User: The target is a DUF2690 domain-containing protein from Microbacteriaceae.

Target sequence: MRSAAVDAAVAAALADAEAAAAAPGPRIAVENGMDPGLTECVDDSRTSAADSRVDNTLIEIRWSDACQAGWGRITRYDGLAMGNTVTIAIYPETAPDGPDRQEATEHDVQSAYTTLVVRPSSDTLLCAVGSFTVDGTRIDLGEPICT

Starting binder: VKLKDLEKAIKKLRKKKKKNPAEAAYIQKVIAFLRALKNGEDVDEAFERFLASLSPGRQRRIKRAVNR

Backbone model:
């Protein structure tokens, strides 16, 4: 074995595995599909990923360490909420169309959020996608954001 | 790294895998990497295969740690 390169690769992999093994599980038990606003997950929530897309429309993944769960949020800043919709979805990256996918479509609002997804493990990212309408035309925010 | 150290690390990780079901899949990927090295597989090939099995965020974290 080559000495320095092997040692660095082994040390990095071991350190990361031990950190994952030491990570606490959720302190608050929740299930996929719960409204985060009706749970204690909002109390320690933060934005873990965000991007400003077309027309300054913001897509976010909100995250609670206590729940080990996330939800998607979309916020439009074009002033055209009335008569139009926003749509936001969040899902585990390993199963975008699986049973754990959460979606929300809301009318006449600036912002909407999904129900939550519990992260299966620290190895699984959550991803979000979104769209909005203007006078009946759907505008896709494009590639998912993931955290 | 010595073969004896790899065996010890694998044994320790197997115990941690058993105690942590939520992270067991990831810990198993690390075990598989160490086993490949123990069995004499080329380190660059084994490490690239290991990285390819990981999420992008975890790949970046491990690559950064290797380069420190």
């Amino acid at each position: 074995m080559r000495s320095a390169a092997v040692d660095a690769a082994v040390a990095a992999a071991l350190a990361d595995a031990e950190a994952a093994a030491a990570a606490p599980g959720p302190r608050i038990a929740v299930e996929n599909g719960m409204d985060p606003g009706l749970t204690e997950c909002v109390d320690d929530s933060r934005t873990s990923a965000a991007d400003s897309r077309v027309d300054n429309t913001l897509i976010e993944i909100r995250w609670s360490d206590a729940c080990q769960a996330g939800w998607g949020r979309i916020t439009r800043y074009d002033g055209l909420a009335m008569g139009n919709t926003v749509t936001i979805a969040i899902y585990p990256e390993t199963a975008p169309d699986g049973p754990d996918r959460q979606e929300a479509t809301e009318h006449d609002v600036q912002s909407a959020y999904t129900t939550l997804v519990v992260r299966p493990s620290s190895d699984t990212l959550l991803c979000a996608v979104g769209s909005f309408t203007v006078d009946g035309t759907r505008i896709d925010l494009g590639e998912p954001i993931c955290t | 790294v010595k073969l004896k150290d790899l065996e010890k690390a694998i044994k320790k990780l197997r115990k941690k895998k058993k105690k942590n079901p939520a992270e067991a899949a990831y810990i198993q990927k690390v075990i598989a990497f160490l086993r490949a090295l123990k069995n004499g597989e080329d380190v660059d090939e084994a490490f690239e295969r290991f990285l390819a099995s990981l999420s992008p965020g975890r790949q970046r974290r491990i690559k950064r740690a290797v380069n420190r």

All structures and outcomes here come from computed predictions, not from measurements.

The first mutant carries Leu34→Asp and Ile62→Thr. In the parent binder, Leu34 rests on target Val10 and Ile62 on target Asp16. What happens?

Model: The modelled interface deteriorates, so the parent stays. No reliable pose emerges. A carboxylate facing a nonpolar valine is probably costly, though the threonine may contribute too.

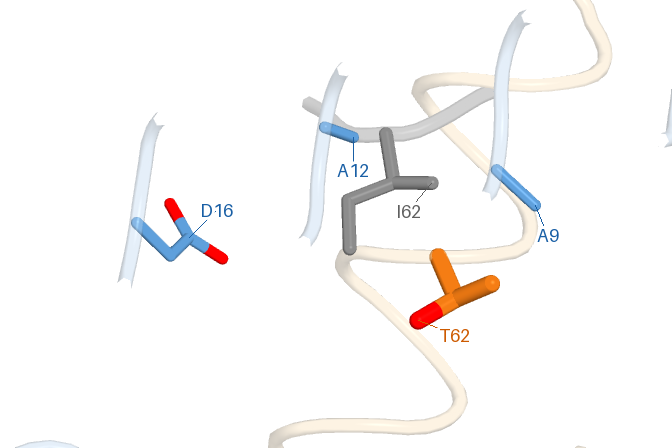
Binder Ile62→Thr, with the old side chain gray, the new one orange, and target Ala9, Ala12 and Asp16 blue. In every panel, a dashed line is a polar contact in that particular model; the discussion ignores those that don't recur across predictions.

User: What about Glu23→Gln, Phe50→Trp and Arg61→Asn? Glu23 touches target Ala20 and hydrogen-bonds to target Ser122, Phe50 covers target Ala13, and Arg61 forms a salt bridge with target Asp16.

Model: This set is predicted to be deleterious and is dropped. The binder's placement becomes uncertain, leaving lost charges and a bulkier ring as possible causes.

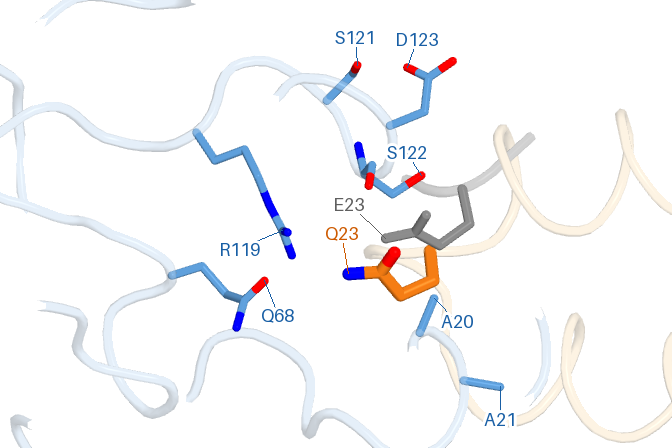
Binder Glu23→Gln with target Ala20, Ser121, Ser122 and Asp123.

User: Take Glu23→Phe, Tyr26→Phe and Arg58→His. Glu23 and Arg58 both hydrogen-bond to target Ser122, and Arg58 also pairs with target Asp16 and Asp123. Tyr26 hydrogen-bonds to that same Asp16 and lies over target Ala17 and Ala20.

Model: Together they are expected to reduce affinity, and the parent stands. There is no dependable pose to inspect, but disturbing so many polar contacts at once may be the cause.

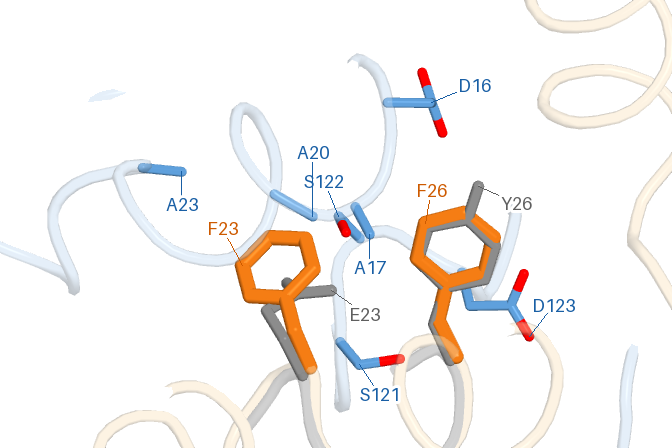
Binder Glu23→Phe and Tyr26→Phe, overlaid on the parent's pose, with target Asp16, Ala17, Ala20 and Ser122.

User: And Phe50→Glu with Arg61→His, replacing the ring on target Ala13 and the salt bridge to target Asp16?

Model: The pair is predicted to be damaging and is not kept. The binder finds no clear placement. Plausibly glutamate suits the nonpolar patch poorly, while the shorter, mostly neutral histidine cannot stand in for arginine.

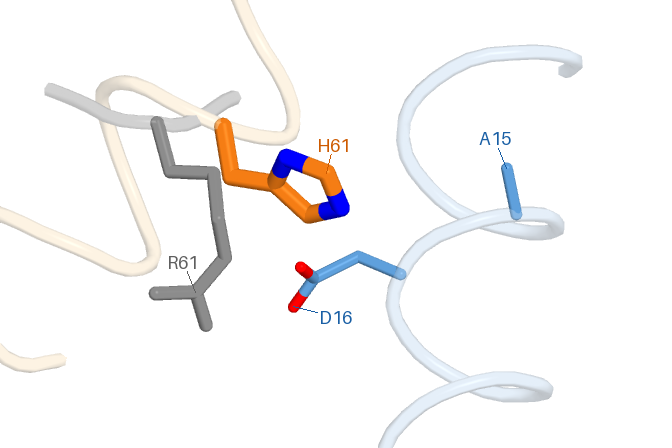
Binder Arg61→His, overlaid on the parent's pose, with target Ala15 and Asp16.

User: Suppose Tyr26 stays, and only Glu23→Phe and Arg58→His alter the binder's links to target Ser122, Asp16 and Asp123?

Model: The modelled interface deteriorates here too, again without a trustworthy pose, and the parent remains. These two mutations are thus unfavorable even with the tyrosine intact, although their separate effects are unknown.

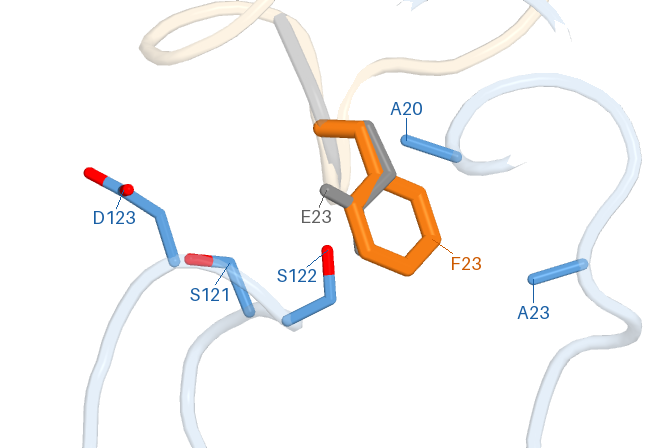
Binder Glu23→Phe, overlaid on the parent's pose, with target Ala20, Ser122 and Asp123.

User: How do Ala22→Ser and Arg61→Thr fare? Ala22 only grazes target Pro120 and Ser121, while Arg61 pairs with target Asp16.

Model: They are predicted to be neutral, so the parent is retained. Ser22 stays peripheral, now also skimming target Gly25 and Pro26, and Thr61 hardly reaches target Asp16. Binder Val43 and Asp44 pick up contacts with target Met1. The Arg61 salt bridge seems dispensable, unless those gains mask its loss.

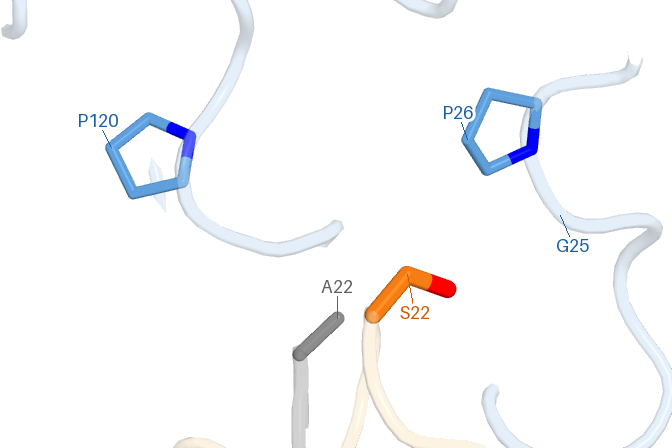
Binder Ala22→Ser with target Gly25, Pro26 and Pro120.

User: What does Ile27→Phe do alone? The isoleucine just brushes target Ala17 and Ala21.

Model: In this parent it is predicted to be deleterious, and it is set aside. The pose is too uncertain for contacts to explain why.

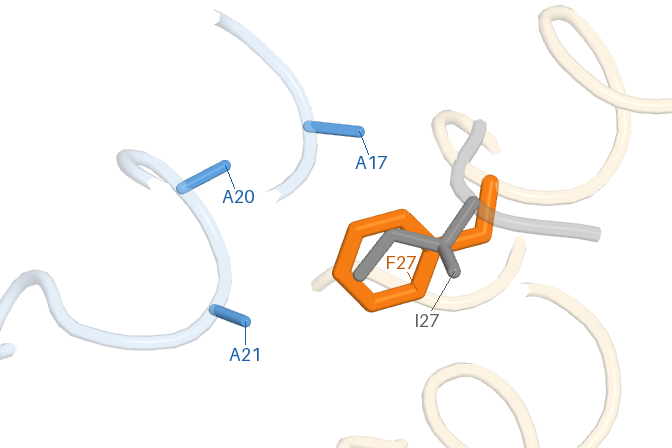
Binder Ile27→Phe with target Ala17, Ala20 and Ala21.

User: Next come Leu13→Val and Leu54→Phe. Leu13 sits against target Leu14, and Leu54, in a loop, makes glancing contact with target Asp123.

Model: This mutant is expected to reduce affinity and is discarded. No convincing complex emerges. Valine may fall short of the target leucine, or the ring may crowd the binder's loop.

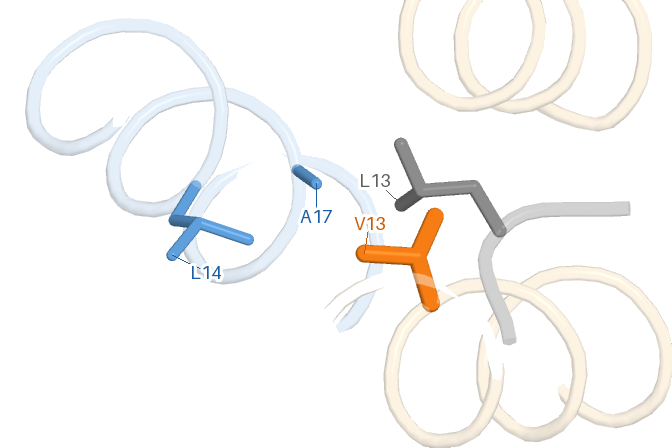
Binder Leu13→Val with target Leu14 and Ala17.

User: What of Ala9→Pro and Val43→Ala? Ala9, in the binder's first helix, touches target Leu14; Val43, in its third, touches target Val6.

Model: The modelled interface improves, and this mutant becomes the parent. Both positions keep their partners, and binder Val66 gains contact with target Ala9. Proline usually strains a helix, so the result is surprising. A small shift in packing is possible, but the contacts do not single out either mutation.

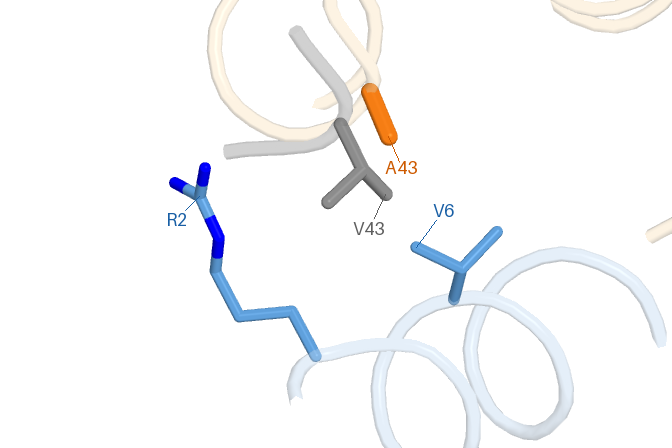
Binder Val43→Ala with target Arg2 and Val6.

User: On that parent, consider Val30→Ala and Arg58→Gln. Val30 covers target Ala13 and Ala17; Arg58 bridges target Asp16 and Asp123 and hydrogen-bonds to target Ser122.

Model: The combination is predicted to be severely damaging, so the parent holds. The binder has no settled pose. Shrinking valine opposite small alanines could leave a gap, but this mutant cannot separate that from the change at position 58.

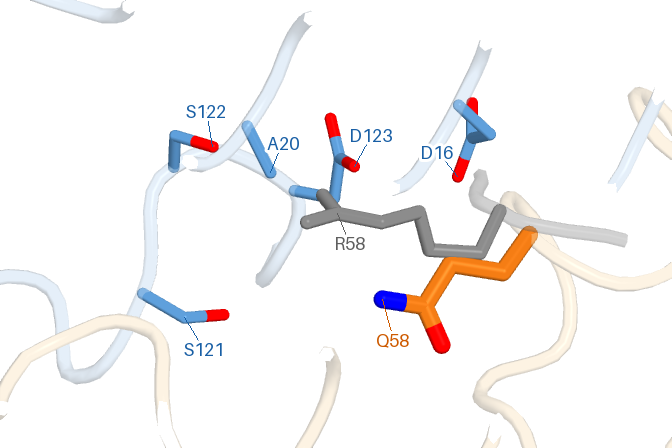
Binder Arg58→Gln with target Asp16, Ser122 and Asp123.

User: And Ala22→Ile with Val66→Trp? Ala22 skims target Pro120 and Ser121, and Val66 nestles against target Ala8 and Ala9.

Model: The modelled interface deteriorates sharply, and neither is kept. With no reliable placement, one guess is that tryptophan is too large for the space between the helices; the isoleucine could also interfere.

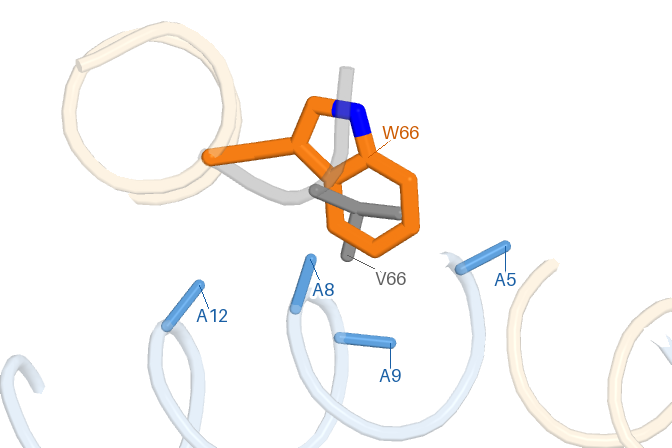
Binder Val66→Trp with target Ala5, Ala8, Ala9 and Ala12.

User: What about Leu37→Phe and Ala65→Val? Leu37 lightly contacts target Val6 and Val10, and Ala65 lies against target Ala12.

Model: They are expected to reduce affinity greatly and are dropped. The pose is unresolved. Both add bulk facing the target helix, which might hold the surfaces apart.

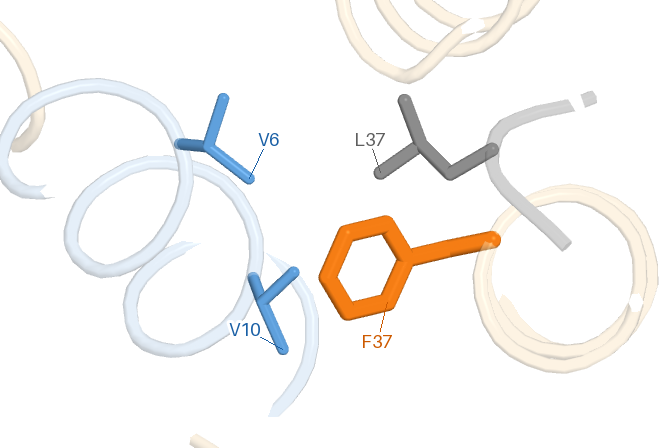
Binder Leu37→Phe with target Val6 and Val10.

User: Now take Tyr26→Phe and Gly57→Asn. Tyr26 lies on target Asp16, Ala17 and Ala20, hydrogen-bonding to the aspartate. Gly57 scarcely meets target Glu93 and Asp123.

Model: This pair is predicted to be beneficial and is carried forward. Phe26 keeps the packing without the hydrogen bond, while Asn57 bonds to the backbone of target Asp123 and touches target Leu125. Binder Arg60 gains a salt bridge to target Glu93, and binder Asn20 and Ile62 add packing on target Ala21 and Ala12, respectively, although Arg58 loses its bond to target Ser122. A better hold on the target's loops may explain the gain, but neither mutation is isolated.

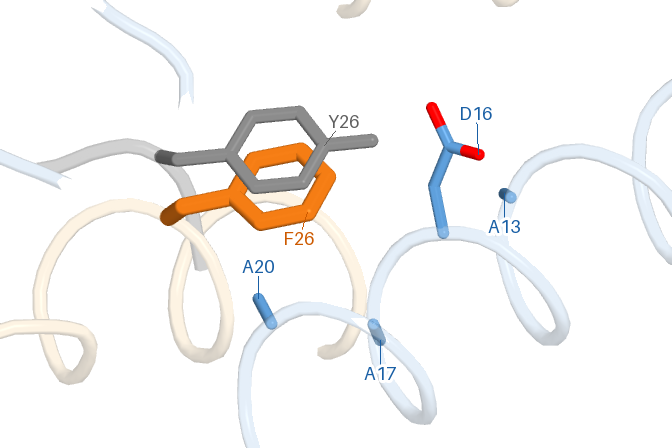
Binder Tyr26→Phe with target Ala13, Asp16, Ala17 and Ala20.

User: What if Asn57→Glu then replaces the residue contacting target Asp123 and Leu125?

Model: That is predicted to be strongly deleterious, so Asn57 stays. No credible pose remains. Glutamate's side chain cannot donate the amide's hydrogen bond, and its charge is probably repelled by target Glu93 and Asp123.

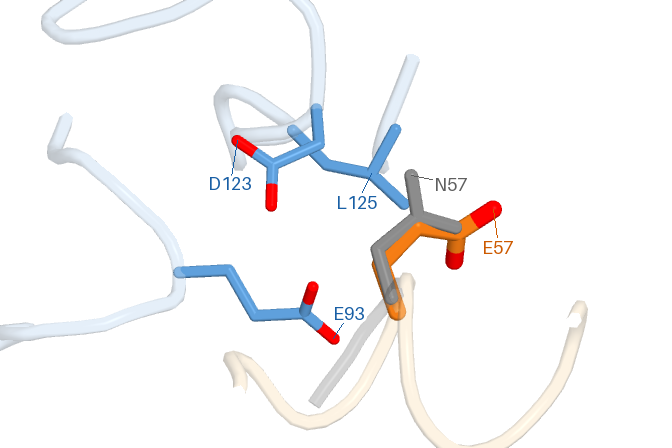
Binder Asn57→Glu, overlaid on the parent's pose, with target Glu93, Asp123 and Leu125.

User: How about Ala22→Ser, Ile27→Phe and Val66→Thr together? Ala22 grazes target Pro120 and Ser121, Ile27 brushes target Ala17 and Ala21, and Val66 rests on target Ala8 and Ala9.

Model: The trio is predicted to be advantageous and forms the new parent. Phe27 spreads across target Ala17, Ala20 and Ala21, Ser22 remains marginal, and Thr66 keeps target Ala8. Binder Leu13 and Asn20 lose their packing contacts. The ring seems to suit this alanine patch, yet it fares worse alone in the starting binder, so any benefit probably depends on the accompanying or inherited mutations.

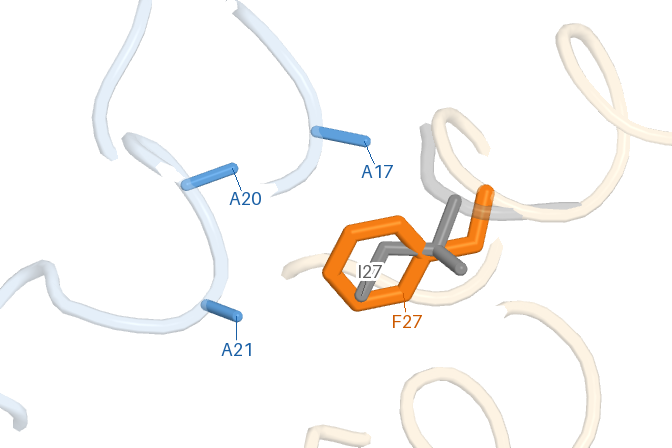
Binder Ile27→Phe with target Ala17, Ala20 and Ala21.

User: And Asn20→Thr with Glu23→Ala? Asn20 now hardly touches target Ala21. Glu23 contacts target Ala20 and hydrogen-bonds to target Ser122, while sitting near the like charge of target Asp123.

Model: The modelled interface deteriorates markedly, leaving the parent in place. The binder cannot be placed reliably. Losing the serine hydrogen bonds may outweigh any relief from repulsion, though the change in the binder's loop could matter too.

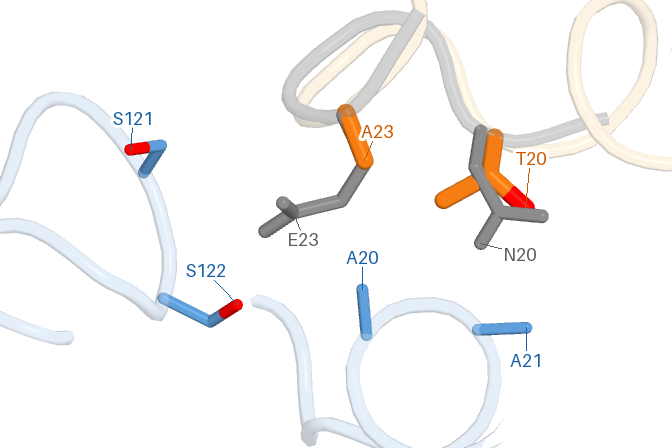
Binder Glu23→Ala and Asn20→Thr, overlaid on the parent's pose, with target Ala20, Ala21, Ser121 and Ser122.

User: What follows from Lys16→Leu and Asp44→Glu? Lys16 pairs with target Glu18 and touches target Ala21; Asp44 touches target Met1.

Model: The pair is predicted to be tolerated, with no clear gain, so the parent is unchanged. Leu16 retains target Ala21 without the salt bridge, and Glu44 has no steady partner. These charged contacts appear to contribute little.

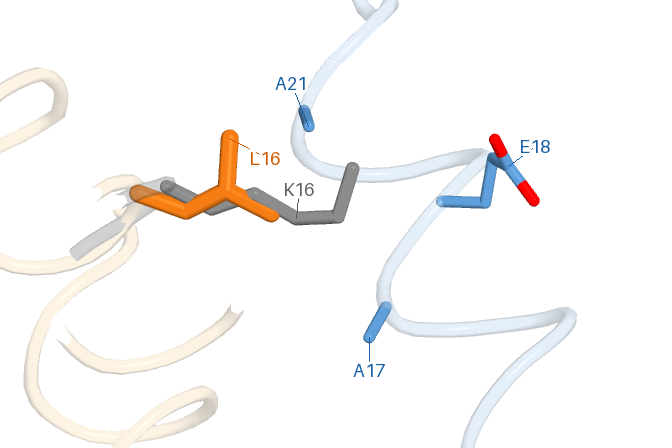
Binder Lys16→Leu with target Ala17, Glu18 and Ala21.

User: What does Arg58→Gln do by itself? In this parent, Arg58 forms salt bridges with target Asp16 and Asp123.

Model: It is expected to enhance affinity and is adopted. Gln58 hydrogen-bonds to and lies against target Asp123. Binder Glu23 gains contact with target Ser121, and binder Leu37 and Ala43 with target Val6. Meanwhile binder Val1 loses its backbone bond to target Asp7, and Phe26 leaves target Ala20. Perhaps the shorter amide lets the binder settle differently. This casts suspicion on Val30→Ala in the earlier pairing, although the parent has since changed.

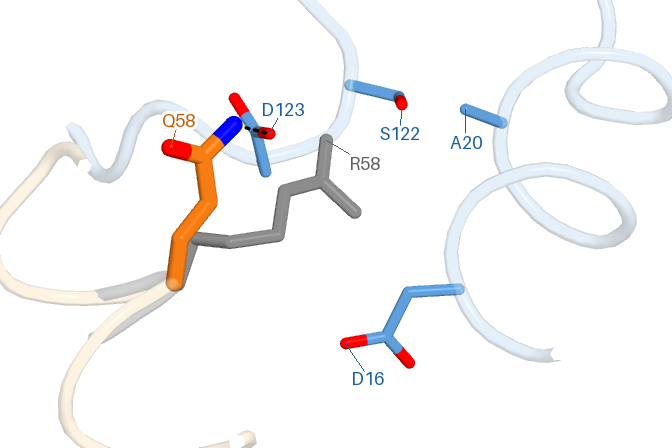
Binder Arg58→Gln with target Asp16, Ala20, Ser122 and Asp123.

User: Which design comes out best, and what does this target want?

Model: That mutant is the best, with a confidently modelled interface that improves greatly on the start. It carries Ala9→Pro, Ala22→Ser, Tyr26→Phe, Ile27→Phe, Val43→Ala, Gly57→Asn, Arg58→Gln and Val66→Thr.

Final binder: VKLKDLEKPIKKLRKKKKKNPSEAAFFQKVIAFLRALKNGEDADEAFERFLASLSPNQQRRIKRATNR

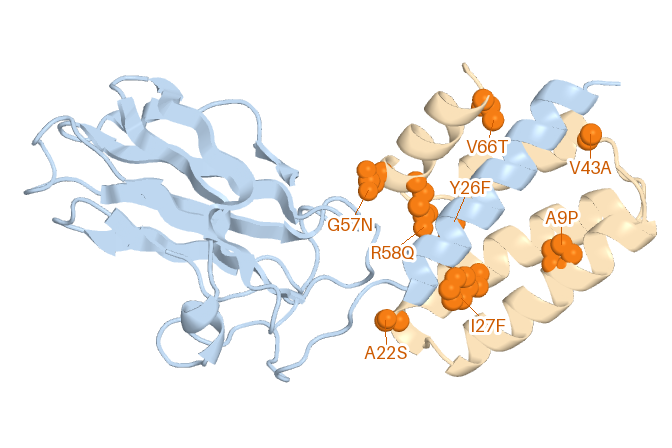
The final complex, with the target pale blue, the binder pale orange and side chains that differ from the start as orange spheres.

The predictions favor a largely nonpolar face against the target's alanine-rich helix. Binder Phe26, Phe27, Val30, Phe33, Leu34, Phe47, Phe50 and Ile62 cover the target from Ala9 to Ala21. Around them, binder Pro9 meets target Leu14, Leu37 and Ala43 meet target Val6, and Thr66 meets target Ala8 and Ala9.

At the target's loops, they favor hydrogen-bonding side chains: binder Glu23 for target Ser122, and neutral amides at binder positions 57 and 58 for target Asp123, with binder Arg60 pairing with target Glu93. Salt bridges from binder positions 16, 58 and 61 appear optional.

They most directly disfavor glutamate at binder position 57. Combined mutants also suggest avoiding acids at 34 and 50, added bulk at 37, 65 and 66, a smaller residue at 30, and replacement of Glu23, though none of these is isolated. As Phe27 shows, a mutation's predicted worth can depend on the rest of the binder.